Reading a minibinder's interface with EspC, swap by swap

The target is the excreted virulence factor EspC (type VII ESX, diderm) from Micromonospora, possibly a single domain of it.

Target sequence: MPPPDGLTEDQLKVATDALRKDAKEWLRWSHTLYTASQTAAGLTLRGGEMCVLSEMIGLPDLYAAVKQQAAELALAGAATFLDVSDALILAARYYDESDQNARQRLTPR

Starting binder: MRRAARRFLERAKDKLEDLSDEATELKEELEEIGDDDGVEELIEVLDEVISVLDELIDAYEEIADEL

Predicted complex (target, then binder):
């Protein structure tokens, strides 16, 4: 993704720093969702809790719904937020490489 | 992208609240049955489910507030 026309070196630096800062926030949020997914996935029924009464009230179905609708959804969110973080890092690296190439053309060694 | 993420978190939170309401209804029905040891054990299991759901709801709210 090339930088927009008209950006100065200082403006490009500010933009890439902002991208990296945003990426850190998305990564932190991804980790929070991942931890929540693990907490939900850790719910288990012990053998003594699997009785006729628990089946009559639908407890095993409730546990399955929690694992599917809470654990799996949080994990999918974590993966998505990680992808956003990665995309922001790649964009920042692209701008860094574009800036270095422009400086090399203007200030030969 | 932040607005879409906030909507995802709100939808996910709503689903967890629905599950928490279901678990609470089951707990209230069991409490009407009385003090049987098997019933008390199931109430404790439902309290654990509700506690876990509340933790996830809190996490979703915390992220949404920061977005």
């Amino acid at each position: 993704m090339p930088p927009p026309d008209g950006l100065t070196e200082d403006q490009l630096k500010v933009a890439t720093d902002a991208l990296r800062k945003d990426a850190k926030e998305w990564l932190r949020w991804s980790h929070t969702l991942y931890t929540a997914s693990q907490t939900a996935a850790g719910l288990t029924l012990r053998g003594g809790e699997m009785c006729v009464l628990s089946e009559m009230i639908g407890l095993p179905d409730l546990y399955a719904a929690v694992k599917q609708q809470a654990a799996e959804l949080a994990l999918a969110g974590a993966a998505t937020f990680l992808d956003v973080s990665d995309a922001l890092i790649l964009a920042a690296r692209y701008y860094d490489e574009s800036d270095q190439n422009a400086r090399q053309r203007l200030t030969p060694r | 992208m932040r607005r879409a993420a906030r909507r995802f978190l709100e939808r996910a939170k709503d689903k967890l609240e629905d599950l928490s309401d279901e678990a609470t209804e089951l707990k209230e029905e069991l409490e009407e049955i009385g003090d049987d040891d098997g019933v008390e054990e199931l109430i404790e299991v439902l309290d654990e489910v509700i506690s876990v759901l509340d933790e996830l709801i809190d996490a979703y709210e915390e992220i949404a507030d920061e977005l």

All structures and binding effects here are computed, not measured, and may be mistaken.

Q: With the starting binder as the reference, what does I63S do near the end of its second helix?

A: It is predicted to weaken binding sharply. The binder's I63 rests against target W29, T32 and L33, whereas the serine variant has no reliably placed complex. A small polar side chain probably cannot cover this largely hydrophobic patch. Isoleucine stays.

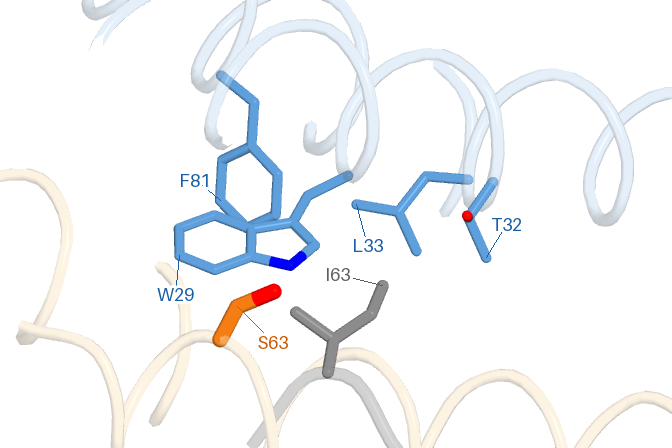
I63S beside target W29, T32, L33 and F81, with the old side chain gray, the new one orange and target residues blue. Only one of the repeated predictions is pictured each time, with dashes for its possible hydrogen bonds; a bond that most other predictions lack is treated as absent in the text.

Q: How does V45D, in the binder's second helix, compare?

A: This variant scores above the reference and replaces it. Valine lay against target E49, L59 and Y63. Aspartate meets target L45 and R46, forms a salt bridge with R46, and hydrogen-bonds to the backbone of R46 and G47, while its own backbone bonds to target Y63. The close approach of binder E41 to the like-charged target E49 also disappears. An acid plausibly suits this loop, which offers both a positive charge and backbone partners.

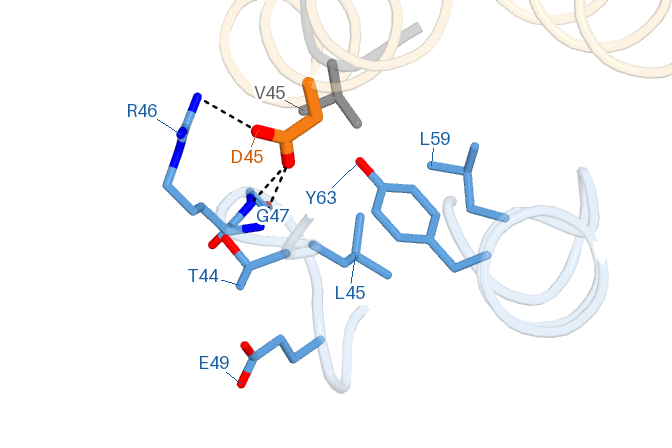
V45D with target L45, R46, G47, E49, L59 and Y63.

Q: One turn along the same helix, what follows from E48Q?

A: Predicted affinity decreases. In the new reference, binder E48 touches target L43 and forms a salt bridge with R46. Glutamine keeps the L43 contact but loses the bridge, and binder D45 loses its hydrogen bond to the R46 backbone. The two side chains are similar in shape, so charge is the likely difference. E48 is kept.

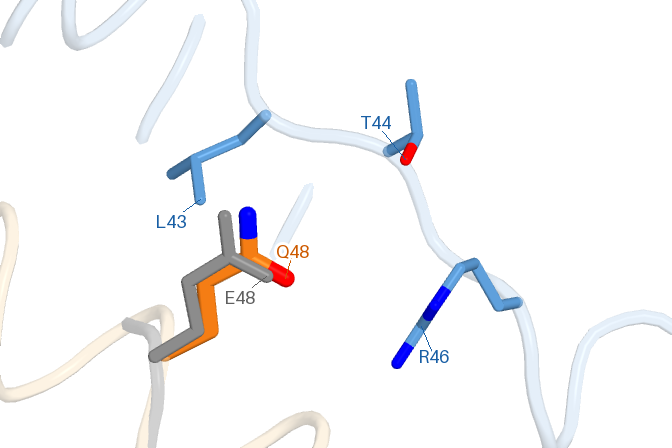
E48Q near target L43, T44 and R46.

Q: What about E22N, in the binder's first helix?

A: The variant scores level with the reference, which stays as it is. Glutamate leans on target L62, and the shorter asparagine only grazes it. Neither that contact nor the charge seems to contribute much.

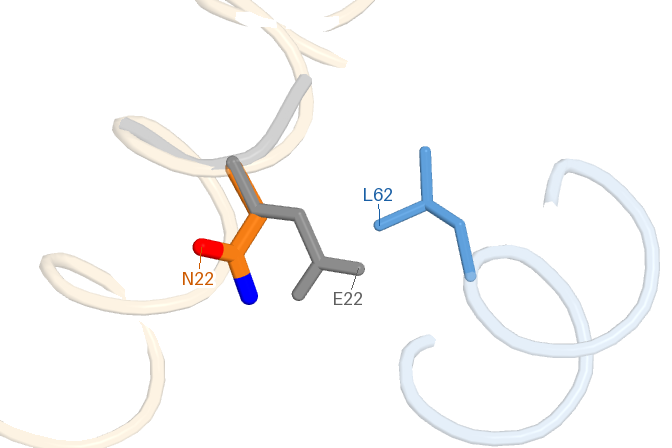
E22N next to target L62.

Q: What happens with Y60N, late in the binder's second helix?

A: The variant is less likely to bind, by the model. The tyrosine ring lies against target L33, which asparagine hardly reaches. Binder L9 picks up a contact with L33, but binder R2 loses its salt bridge to target D22. A broad ring probably covers this hydrophobic surface better than a small amide, and Y60 remains.

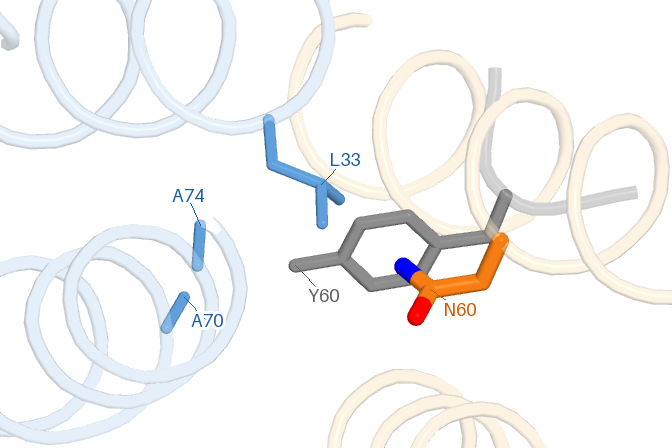
Y60N with target L33, A70 and A74.

Q: Does V39A, early in the binder's second helix, change the prediction?

A: Predicted affinity is about the same. Valine only brushes target L53, and alanine makes no lasting contact, so there is apparently little to lose. The reference keeps valine.

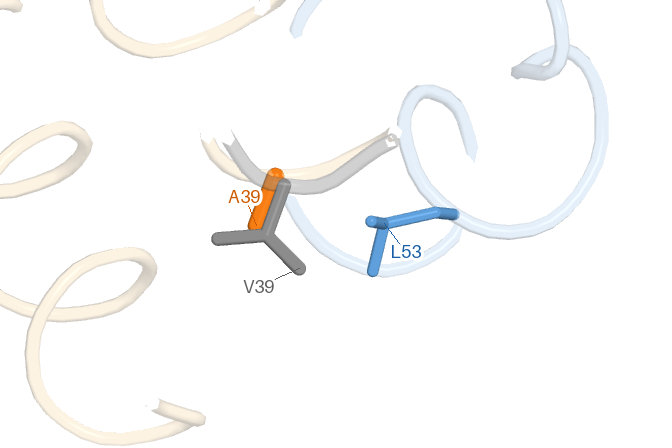
V39A near target L53.

Q: How does the binder fare with I63T?

A: It scores far below the reference, so the swap is dropped. Threonine still touches target W29 but gives up isoleucine's contacts with T32 and L33. It branches like isoleucine, yet is shorter and carries a hydroxyl. Together with the serine variant, this suggests that the site needs nonpolar bulk and that branching alone is not enough.

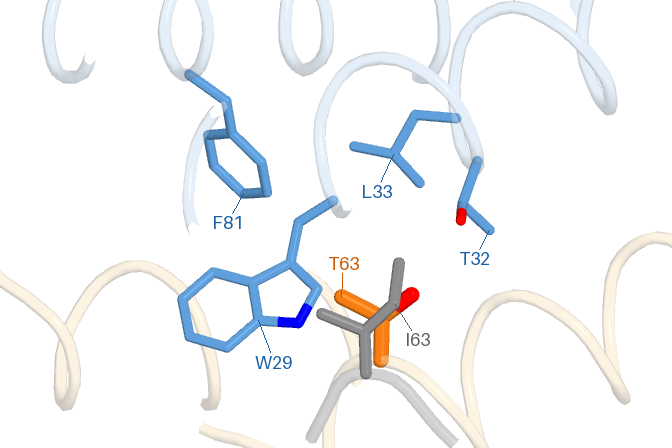
I63T among target W29, T32, L33 and F81.

Q: Near the binder's C-terminus, what is the effect of E66Y?

A: Predicted affinity decreases steeply. Glutamate forms a salt bridge with target R28 and both hydrogen-bonds to and lies against target W29. Tyrosine keeps only the packing on W29, and binder M1 and I63 lose their contacts with target W26 and T32, respectively. The polar bonds seem to be worth more than an aromatic ring, even though glutamate sits close to the like-charged target E25. E66 stays.

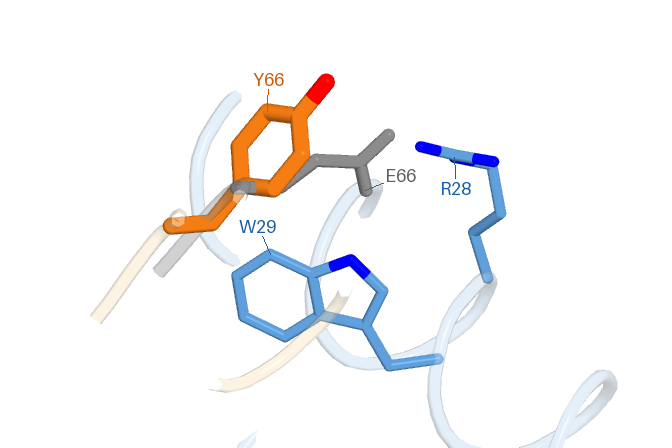
E66Y beside target R28 and W29.

Q: What does V39I do in the binder's second helix?

A: The model rates it about as likely to bind as the reference, and it is not adopted. Isoleucine skims target L53 just as valine does. With both a smaller and a larger side chain tolerated, this position looks peripheral.

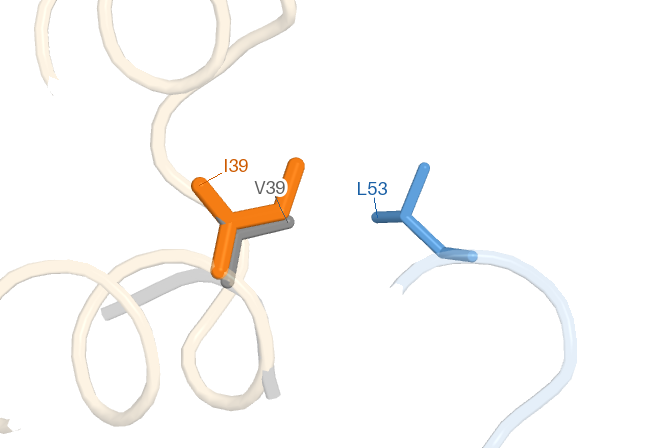
V39I near target L53.

Q: And L56V, further along that binder helix?

A: It is predicted to strengthen binding, and joins V45D in the new reference. Leucine and valine both sit against target A36, so the local contact does not explain the gain. Elsewhere, binder L16 gains a contact with target Q69, binder L53 with target V66, and binder E55 with target T39, while binder L42 loses target L59. Perhaps the smaller side chain lets the helices settle more closely.

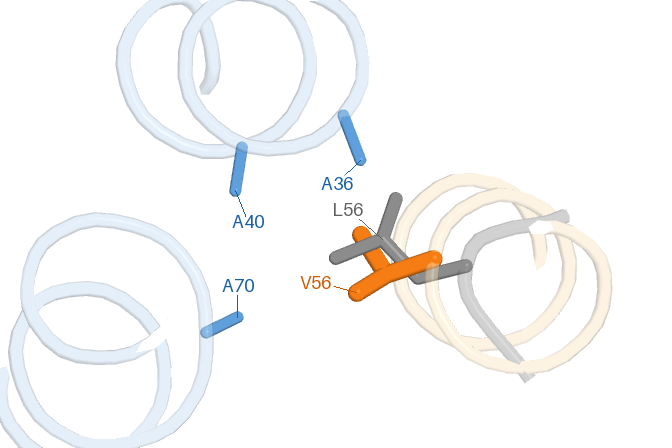
L56V with target A36, A40 and A70.

Q: What comes of G38E, near the start of the binder's second helix?

A: Predicted affinity holds steady. Glycine has no persistent contact, while glutamate reaches target L53. A charged side chain has no polar partner in leucine, which may be why the added contact brings nothing. Glycine remains.

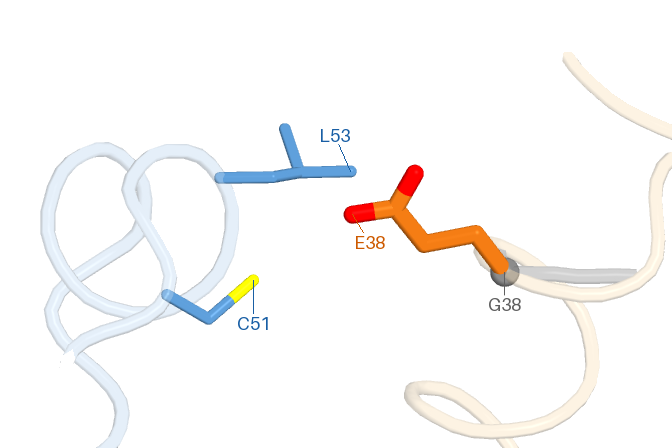
G38E near target C51 and L53.

Q: One turn later in the binder, how does L42V compare?

A: It scores about even with the reference, which is retained. Leucine rests on target L53 and S54, whereas valine only lightly touches these and nearby C51, I57 and L59. Binder D45 gains a contact with target L59. Close packing at position 42 appears to be dispensable.

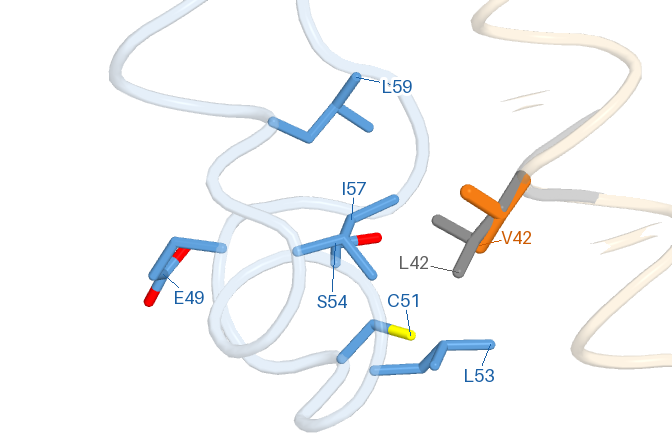
L42V among target E49, C51, L53, S54, I57 and L59.

Q: What is the result of V52T, midway along the binder's second helix?

A: No real change in binding is predicted, and valine stays. Threonine is nearly the same shape and keeps the contacts with target T39, A40 and L43. A salt bridge also appears between binder E44 and target R46. Unlike at position 63, threonine preserves the original packing here, which probably explains why its hydroxyl is tolerated.

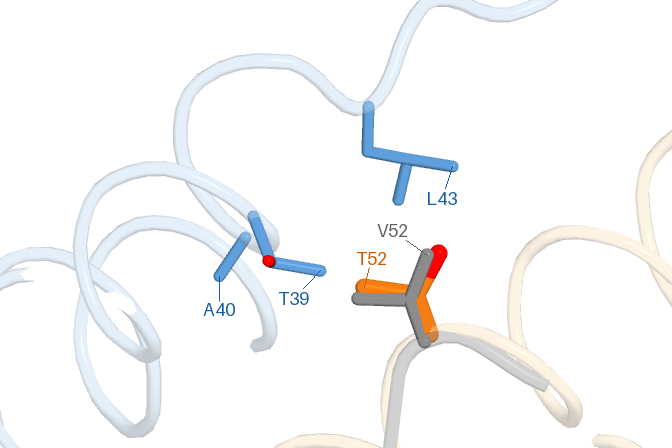
V52T against target T39, A40 and L43.

Q: What happens when the binder carries V56K?

A: It is far less likely to bind, by the model. Valine sits against target A36, but the lysine variant adopts a different pose, with K56 touching target D22 and W26 and forming a salt bridge to D22. A long, charged side chain probably cannot fit the snug nonpolar site. The new bridge belongs to a rearranged complex and does not make up for it, so V56 is kept.

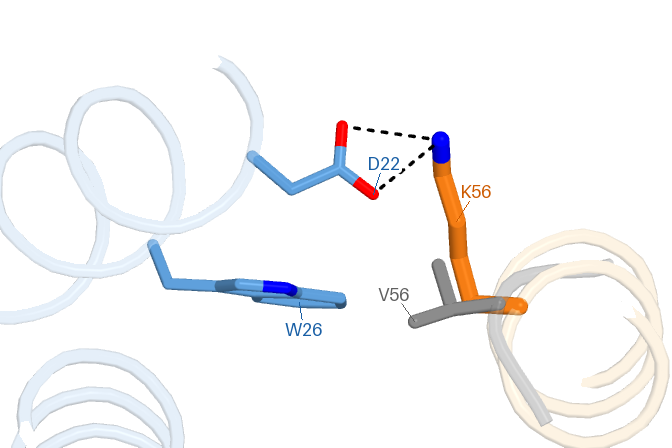
V56K with target D22 and W26, the old binder laid onto the new pose.

Q: How does E55D, also in the binder's second helix, perform?

A: It scores much like the reference and is left out. Glutamate lies against target T39, while aspartate keeps the charge but scarcely reaches that residue. The contact seems to be incidental.

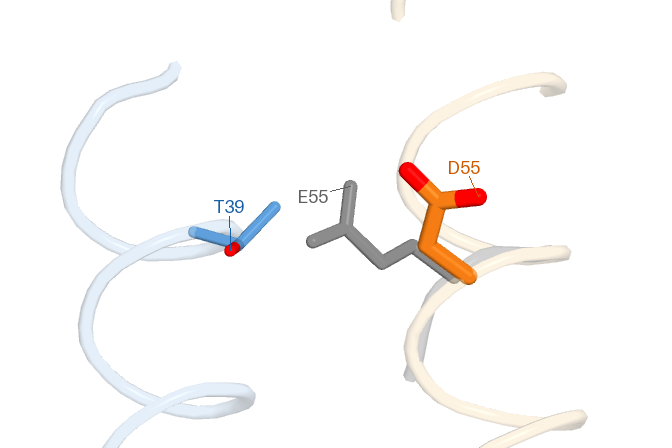
E55D next to target T39.

Q: What about I33M, at the end of the binder's first helix?

A: Predicted affinity is essentially unchanged. Isoleucine makes no consistent target contact, and the longer methionine reaches target L53. As with G38E, an extra touch on that leucine brings no clear benefit. The reference keeps I33.

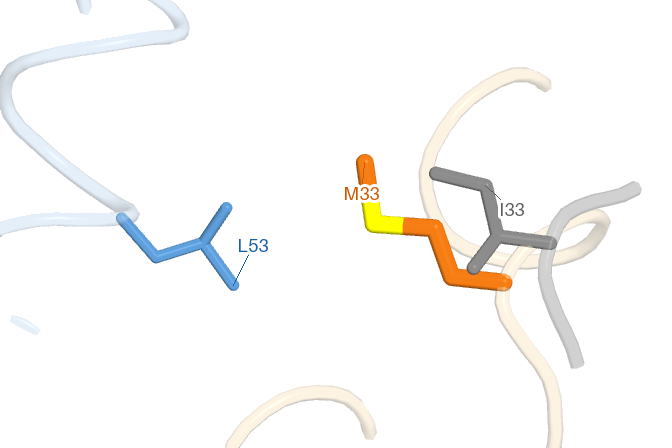
I33M near target L53.

Q: What does A23K do in the binder's first helix?

A: The swap is predicted to weaken binding greatly. Alanine just grazes target L62, while lysine presses against it and the pose shifts. Binder F8 trades target L73 for A76, binder L16 trades target Q69 for L73, and binder L19 loses target A65. There is probably too little room for a long, charged side chain, so that making space disturbs contacts along the helix. Alanine stays.

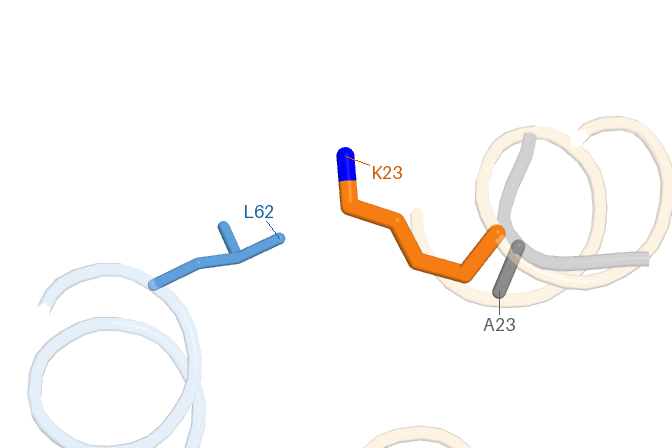
A23K beside target L62, the old binder laid onto the new pose.

Q: How does L42K fare in the binder's second helix?

A: The variant is about as likely to bind as the reference, by the model, and is not taken up. Lysine gives up leucine's contacts with target L53 and S54 and lies against target L59, while binder E41 gains a salt bridge to target R46. Since valine is also tolerated, this position seems to have room for varied size and charge.

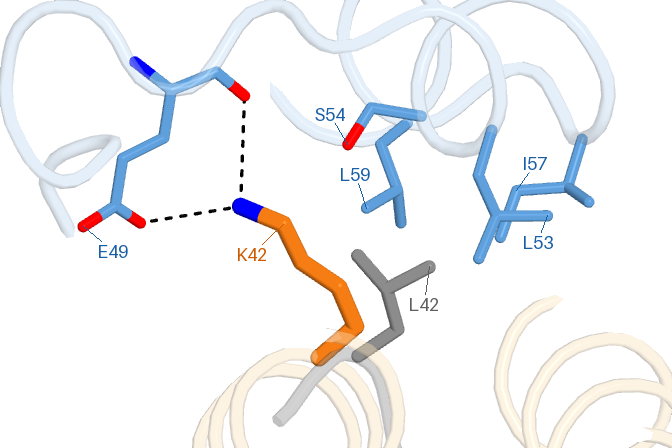
L42K among target E49, L53, S54, I57 and L59.

Q: What follows from V49L, in the middle of that binder helix?

A: It scores far below the reference. Valine nestles against target L43, L62 and Y63. Leucine keeps Y63 but meets V66 and K67 in place of the others. The effects spread: binder M1 loses target W26, binder F8 loses target L73, and binder L16 loses target Q69. Both side chains are hydrophobic, so leucine's greater length and different branching are the likely trouble. V49 is retained.

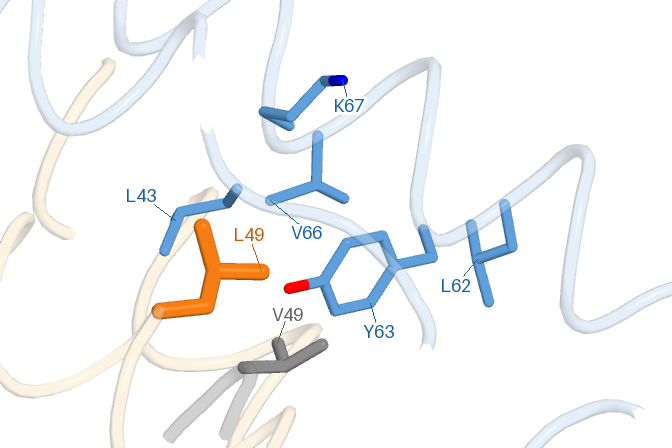
V49L with target L43, L62, Y63, V66 and K67.

The best design overall carries V45D and L56V. It scores far above the starting binder, and its interface is predicted with confidence.

Final binder: MRRAARRFLERAKDKLEDLSDEATELKEELEEIGDDDGVEELIEDLDEVISVLDEVIDAYEEIADEL

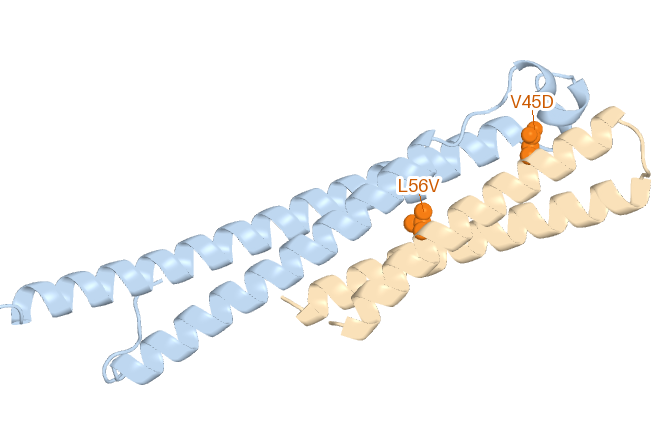
The whole final complex, with the target pale blue, the binder pale orange and the side chains that differ from the start as orange spheres.

What the predictions favor against this target is a closely fitted hydrophobic face with acids at selected places. Binder I63 and Y60 supply nonpolar bulk over target W29, T32 and L33, and E66 supplies an acid for target R28 and W29. Compact side chains suit the middle: valine at binder position 49 against target L43, L62 and Y63, valine at 56 against target A36, valine or threonine at 52, and alanine at 23. Binder M1, R2, A5, F8, L16 and L19 also line the modelled interface, but were not varied.

Acids are favored at binder positions 45 and 48, near the target's R46 loop. The explanation is tentative, because their salt bridges to R46 are not among the final model's contacts, and binder E41 again lies close to target E49 there.

Binder positions 22, 33, 38, 39, 42 and 55 tolerate the swaps tried, and extra contact with target L53 brings no predicted gain. The predictions argue against small polar residues at 60 and 63, giving up the acid at 48 or 66, leucine at 49, and lysine at 23 or 56.